The target is an MmcQ/YjbR family DNA-binding protein from Lactobacillales. Its site spans strands, loops and a short helical stretch, and mixes aromatic and aliphatic side chains with charged ones.

Target sequence: MTTREEVLSYVENNYQTKPEMTFKKFPTYCILRHKDNNKWYGLIMNVSKRKIGIASDELIDILDVKVETELIGALLQKEGYHPGYHMNKERWVSIDLNSISEFTEIKEMIDNSFKMTS

Starting antibody Fv: VH: QVQLQQWGAGLLKPSETLSLTCAVYGGSFKGYDYSWIRQPPGKGLEWIGEISDSGLTYYNPSLKSRVTMSVDTSKNQFSLKVSSVTAADTAVYFCARQPPYLSGKHVWGKGTTVTVSS VL: QSVLTQPPSASGTPGQRVSISCSGSSSNIEFMVVWWYQQLPGTAPKLLIFENKKRPSGVPDRFSGSKSGTSASLAISGLRSEDEADYYCAAFDISLIAEVFGTGTKVTVL

This is the structural model for those sequences.
């Protein structure tokens, strides 16, 4: 089970990203932005599973990352991968962090998104 | 086929609480998110907030301190309250239904005109 | 200031192409999907475009959406008198954690 804290620690250590929180009072959306070109390479949101097409009220942390358009179909067959919430679904996926047991998988998705947005 | 019917008091004095209700007919209440949008006379649309069929809310930050939304699943209804109204709250208020998966607001109520006396 | 800015009006004659711009920012249009709504006089808005360019069932293909950078555009080809309406773009804004509507464009058919 991968956590948002693991993602935040990784991007701070590896890319010197200072996550952008939008509200002080609640766990909120965290923007993962390049320091040098102002583009996003990731977005962490806490949402109901309904927002990724699952009939459940459970709140989960999702990570939106950019992917190659030709990989979307294959990625959406994997457990925990969903069409990008709030994002262009031809270029972005939402990953249910709880459903991913190995952080290495999330790391690779982050690294790919970082390269694609450079 | 699916219809939204809305009602509530249309004439208020300053400092009163606006209260509107919207009911879903001809389709499922569960599995969707619900919104309120307002439109001042001769002006554009302003999103007020949304509520899931389980009661999870998101509010426009400019209105958040005065807005409360709720659901009554036993009646297939959702409601809006706006406290401490002023003339600036005079508008047509619309309810709307949307799939939580960002397909847009595909069903709208006909609107309720609310006038706050000066 | 408005988060999403549209021209206040646009016009054309029957059969012409009319385009409506929607100017936003990196916190909304650049990375988030765009919707378009049509509001005929005296009526509630109707969903016209979702996910930047997709049309709901029943919306004719003469309506098309696109976006580039921080701007989106709605085009109406083969303009008809029934297209006379107000048009609004919309997007989620991540800095506000809220949906935002554009300022609206009145399309007049001359």

Numbering is sequential along each chain and follows no antibody scheme. Binder residues are labelled VH or VL, and each round is compared with the parent, the best design up to that point. All structures and outcomes here are predictions from modelling, with no experimental testing behind them.

## Round 1: VL 92

VL p.Phe92Thr ranks lower than the starting design. In CDR-L3, the phenylalanine rests against target Tyr29 and His86, whereas the variant cannot be placed reliably on the target. A small polar threonine probably cannot fill the space between these rings. The parent is kept.

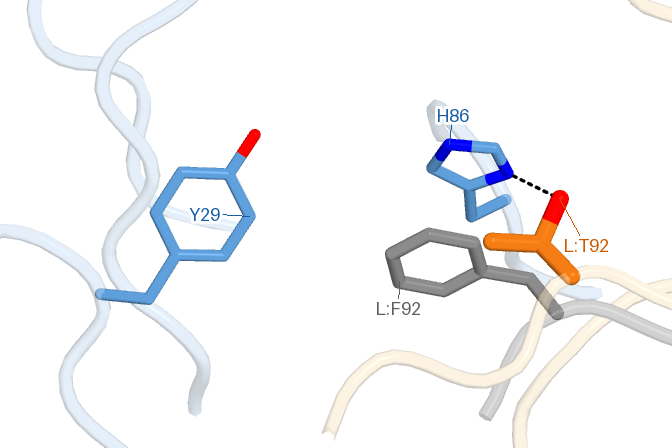
VL p.Phe92Thr beside target Tyr29 and His86, with the old side chain gray, the new one orange and target residues blue. Each close-up shows one of several predicted models, with close polar atoms joined by dashes; the description keeps to bonds found in a majority of the models.

## Round 2: VH 100 and VL 31

VH p.Pro100Asn + VL p.Phe31Asp is predicted to be deleterious and is dropped. The CDR-H3 proline only grazes target Arg50, while the CDR-L1 phenylalanine lies against target Lys39 and Trp40. No dependable complex emerges for the variant. Replacing a ring with a short carboxylate beside tryptophan is a plausible cost, but the two mutations are not separated.

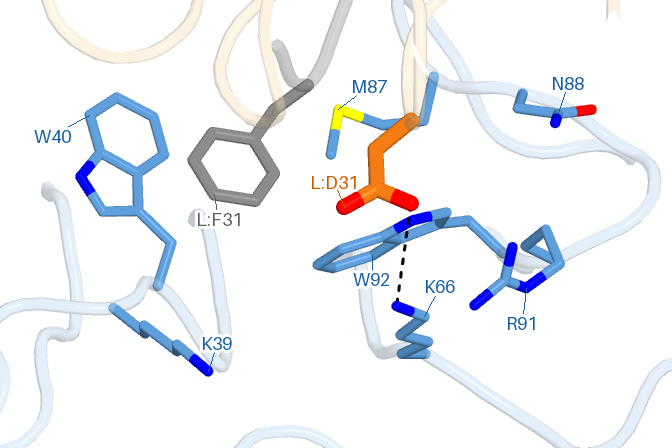
VL p.Phe31Asp among target residues including Lys39, Trp40, Met87 and Trp92.

## Round 3: VH 58 and VL 33

VH p.Tyr58Val + VL p.Val33His gives a predicted loss, so the parent stays. The CDR-H2 tyrosine makes marginal contact with target Tyr29, Asn46 and Val47. The CDR-L1 valine is more closely engaged, fitting against target His86 and Met87 and forming a backbone-to-backbone hydrogen bond with that histidine. A larger, polar ring may disturb this fit, although the variant's placement is uncertain and either mutation could be responsible.

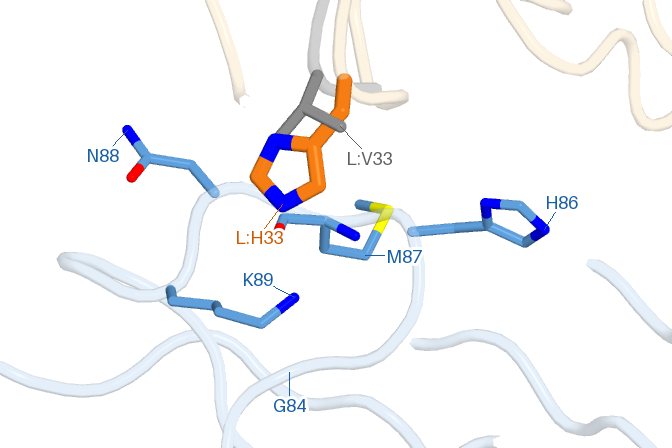
VL p.Val33His near target His86, Met87, Asn88 and Lys89.

## Round 4: VL 33

VL p.Val33Tyr ranks far lower and is rejected. The valine's fit against target His86 and Met87 gives way to a complex too uncertain to interpret. Tyrosine can make the same backbone hydrogen bond in principle, so the likely problem is bulk keeping the backbones apart. This also fits the result with histidine at this position.

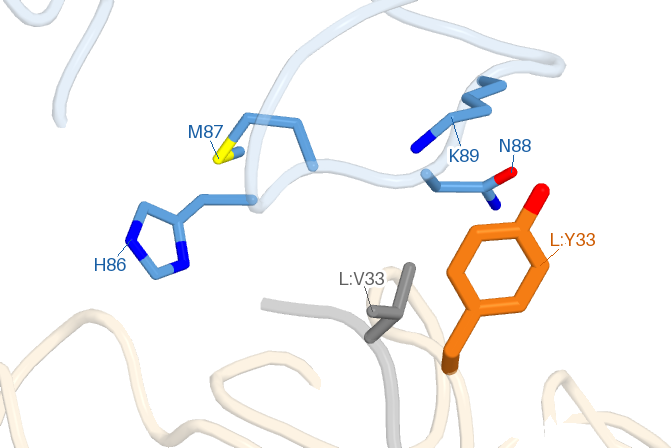
VL p.Val33Tyr alongside the target segment from His86 to Lys89.

## Round 5: VH 33 and VL 31

With VH p.Asp33Glu + VL p.Phe31Tyr, the modelled interface improves greatly. In CDR-H1, glutamate keeps the aspartate's salt bridge to target Lys51. In CDR-L1, the phenylalanine lies against target Lys39 and Trp40, whereas the tyrosine meets target Trp40, Met87 and Trp92 and hydrogen-bonds to the Trp40 backbone. Elsewhere, packing is lost between VH Ser54 and target Asp57, and between VH Tyr101 and target Lys51.

The hydroxyl plausibly anchors the ring against a largely hydrophobic patch, but this round alone cannot divide the credit. Both mutations enter the new parent.

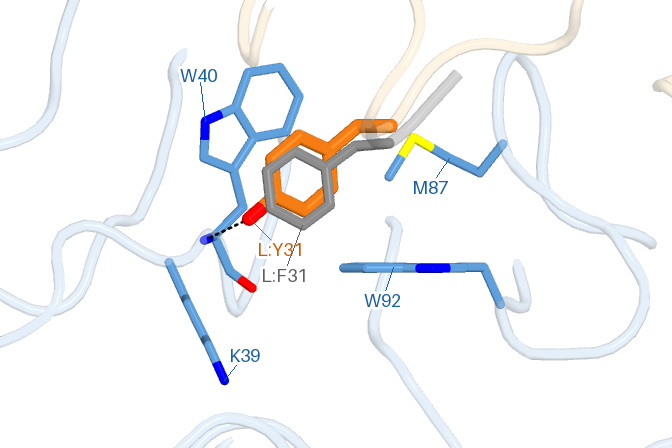
VL p.Phe31Tyr with target Lys39, Trp40, Met87 and Trp92.

## Round 6: VH 50 and VH 53

VH p.Glu50Tyr + VH p.Asp53Met is predicted to diminish binding sharply and is discarded. Both positions are in CDR-H2. The glutamate only brushes target Lys51 in this parent, though it forms a salt bridge there in the starting design. The aspartate sits near the like-charged target Asp57. The variant has no trustworthy orientation, but removing two acids near target Arg50 and Lys51 may cost more than relieving that repulsion gains. The tyrosine's bulk could also interfere.

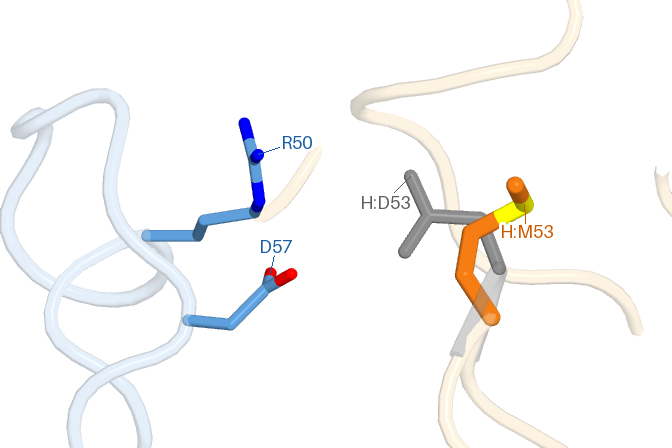
VH p.Asp53Met laid onto the parent's pose, near target Arg50 and Asp57.

## Round 7: VL 32 and VL 92

A large predicted loss follows VL p.Met32Glu + VL p.Phe92His, and neither mutation is kept. The CDR-L1 methionine nestles against target Trp40 and His86, and the CDR-L3 phenylalanine against target Tyr29 and His86. The new contacts cannot be assigned with confidence. Both replacements bring polar groups to an aromatic surface, where shedding water is probably costly, but their individual shares are unknown.

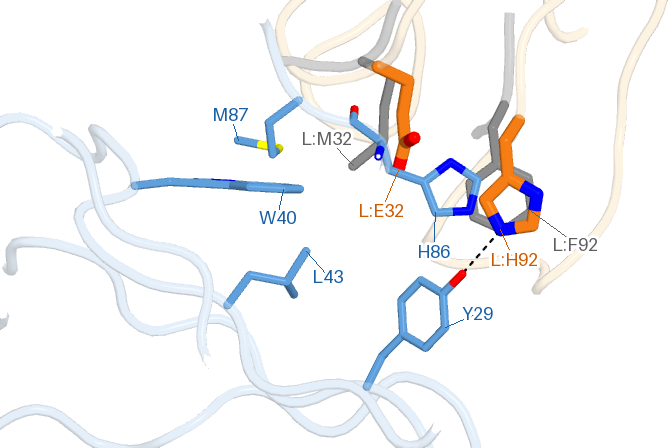
VL p.Met32Glu + VL p.Phe92His with target Tyr29, Trp40, Leu43, His86 and Met87.

## Round 8: VH 31 and VH 102

VH p.Gly31Ile + VH p.Leu102His is predicted to be neutral. In CDR-H1, isoleucine skims target Arg50, as glycine does, and also target Ala55. In CDR-H3, histidine preserves the leucine's packing with target Tyr85 and His86 and adds a hydrogen bond to the latter. VH Tyr101 gains contact with target Pro83, but packing is lost between VH Pro100 and target Arg50, and between VL Tyr31 and target Trp92. These changes may cancel, and the parent stands.

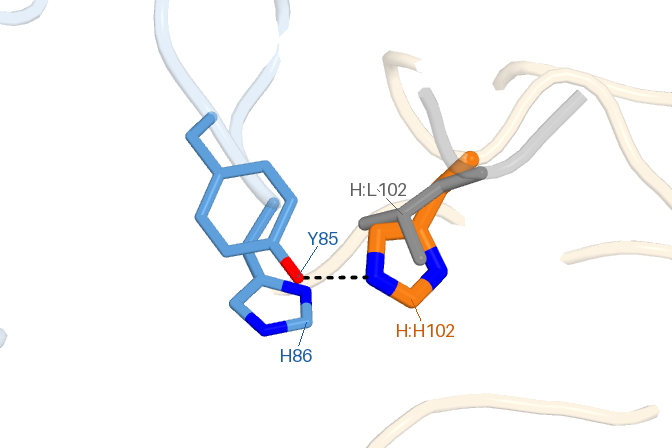
VH p.Leu102His next to target Tyr85 and His86.

## Round 9: VH 106

VH p.His106Leu ranks higher and becomes the parent. Neither residue at this CDR-H3 position makes steady contact with the target, and VH Leu102 loses its packing against target Tyr85 and His86. The contacts do not explain the gain, though an indirect effect on loop shape is possible.

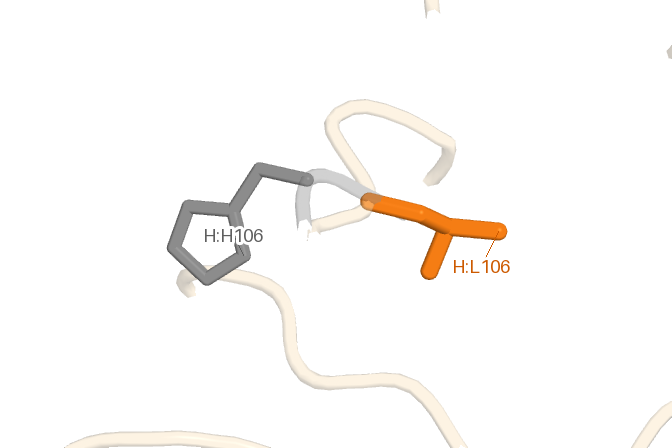
VH p.His106Leu, with no target residue close enough to be drawn.

## Round 10: VL 31

With VL p.Tyr31Phe, the modelled interface deteriorates markedly. Phenylalanine returns to target Lys39 and Trp40, giving up the tyrosine's hydrogen bond to the Trp40 backbone and its contact with target Met87. The salt bridge from VL Lys53 to target Glu90 also disappears, and new VH contacts with target Lys51, Ile52 and Tyr85 do not compensate.

Because only a hydroxyl is removed, this round isolates its value and suggests that the tyrosine accounts for much of the gain in round 5. The parent keeps it.

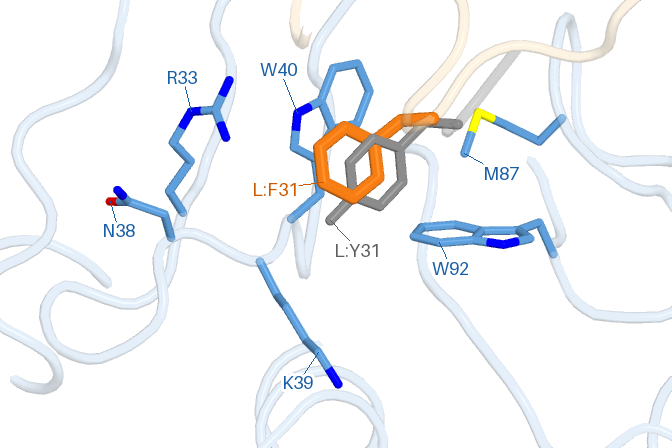
VL p.Tyr31Phe amid target residues including Lys39, Trp40, Met87 and Trp92.

## Round 11: VH 53

VH p.Asp53Glu ranks about level with the parent and is not adopted. The aspartate lies close to the negative target Asp57, while the longer glutamate leans on target Arg50. VL Ile94 also picks up contact with target Thr22. The arrangement looks more favorable, but appears to add little.

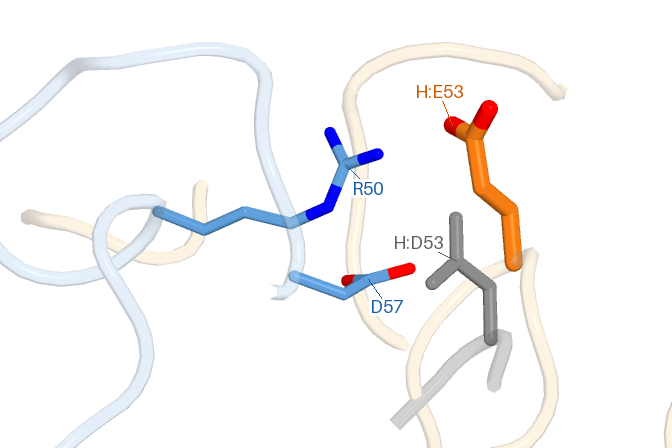
VH p.Asp53Glu with target Arg50 and Asp57.

## Round 12: VH 53 and VL 95

VH p.Asp53His + VL p.Ser95Phe leaves predicted binding essentially unchanged. Histidine removes the like-charge pairing with target Asp57 but scarcely reaches target Arg50. In CDR-L3, phenylalanine touches target Thr22 as lightly as serine does, and VL Ile97 loses its packing there. Both mutated positions seem peripheral, and the parent is retained.

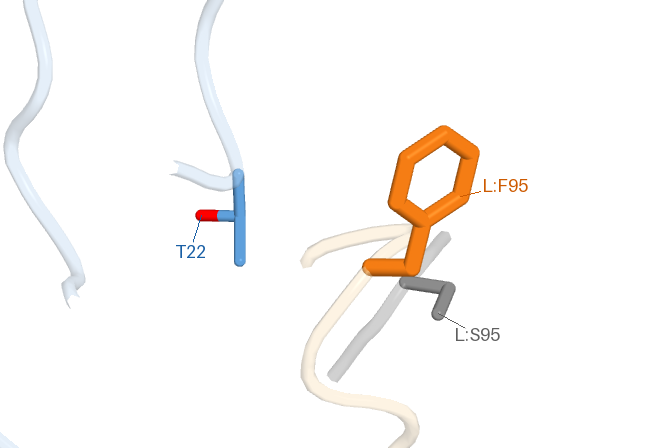
VL p.Ser95Phe beside target Thr22.

## Round 13: VH 100

VH p.Pro100Leu brings no clear predicted gain or loss and is not carried forward. Leucine keeps the proline's contact with target Arg50 and extends to target Gly53 and Ala55. VH Ser54 gains a hydrogen bond to target Arg50, and VH Tyr58 settles against target Lys51. Giving up proline's rigidity in CDR-H3 might offset these additions, but the contacts alone do not account for the tie.

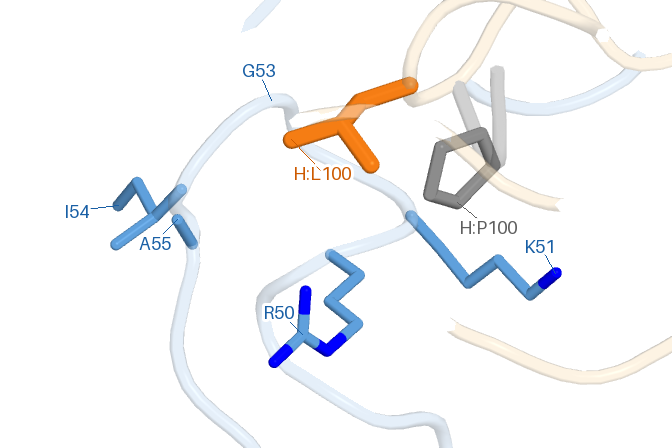
VH p.Pro100Leu near target Arg50, Lys51, Gly53 and Ala55.

## Round 14: VH 101 and VL 31

VH p.Tyr101Trp + VL p.Tyr31Ala is predicted to be strongly deleterious and is rejected. In CDR-H3, tryptophan covers target Gly53 just as tyrosine does. In CDR-L1, alanine still touches target Trp40 but loses the hydrogen bond to its backbone and the contact with target Met87. Given round 10, the alanine is the likelier cause, although the tryptophan is not tested alone.

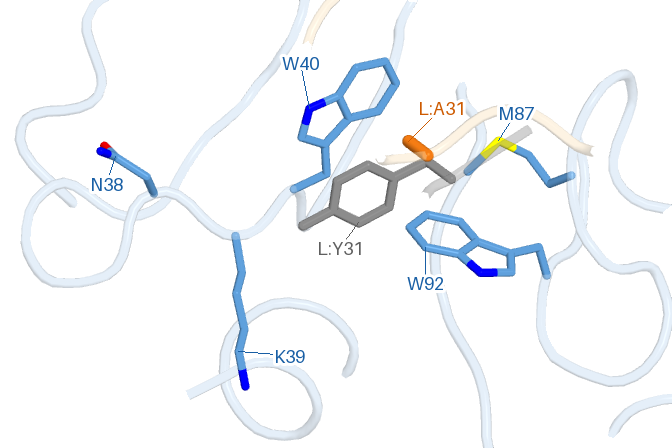
VL p.Tyr31Ala with target Asn38, Lys39, Trp40, Met87 and Trp92.

## The final design

The best design is the round 9 variant, VH p.Asp33Glu + VH p.His106Leu + VL p.Phe31Tyr. It ranks far higher than the start, and its interface is predicted with confidence.

Final sequence: VH: QVQLQQWGAGLLKPSETLSLTCAVYGGSFKGYEYSWIRQPPGKGLEWIGEISDSGLTYYNPSLKSRVTMSVDTSKNQFSLKVSSVTAADTAVYFCARQPPYLSGKLVWGKGTTVTVSS VL: QSVLTQPPSASGTPGQRVSISCSGSSSNIEYMVVWWYQQLPGTAPKLLIFENKKRPSGVPDRFSGSKSGTSASLAISGLRSEDEADYYCAAFDISLIAEVFGTGTKVTVL

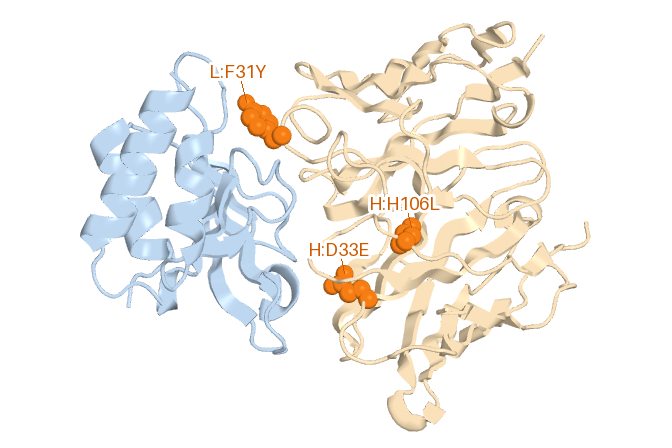
The final complex, with the target pale blue, the binder pale orange and the side chains that differ from the start as orange spheres.

## What this target wants

The predictions most clearly favor tyrosine at VL 31, with its ring against target Trp40 and Met87 and its hydroxyl bonded to the Trp40 backbone. Around it they favor hydrophobic side chains: VL Met32 and VL Phe92 against target His86, and a compact VL Val33 that pairs with that residue's backbone. VL Ile94 and VL Ile97, which are not varied, extend this surface over target Tyr29.

Charge pairs complete the modelled interface. VH Glu33 and VH Glu50 meet target Lys51, VL Glu51 meets target Lys89, and VL Lys53 meets target Glu90, though none of these binder residues is mutated alone. Away from the contact surface, leucine is preferred to histidine at VH 106.

The predictions disfavor losing the VL 31 hydroxyl, placing a ring at VL 33, making the VL 32 and VL 92 patch polar, and replacing both CDR-H2 acids with bulky neutral residues. Extra contacts from VH 53, VH 100 or VH 102 bring no clear predicted benefit in the variants tried.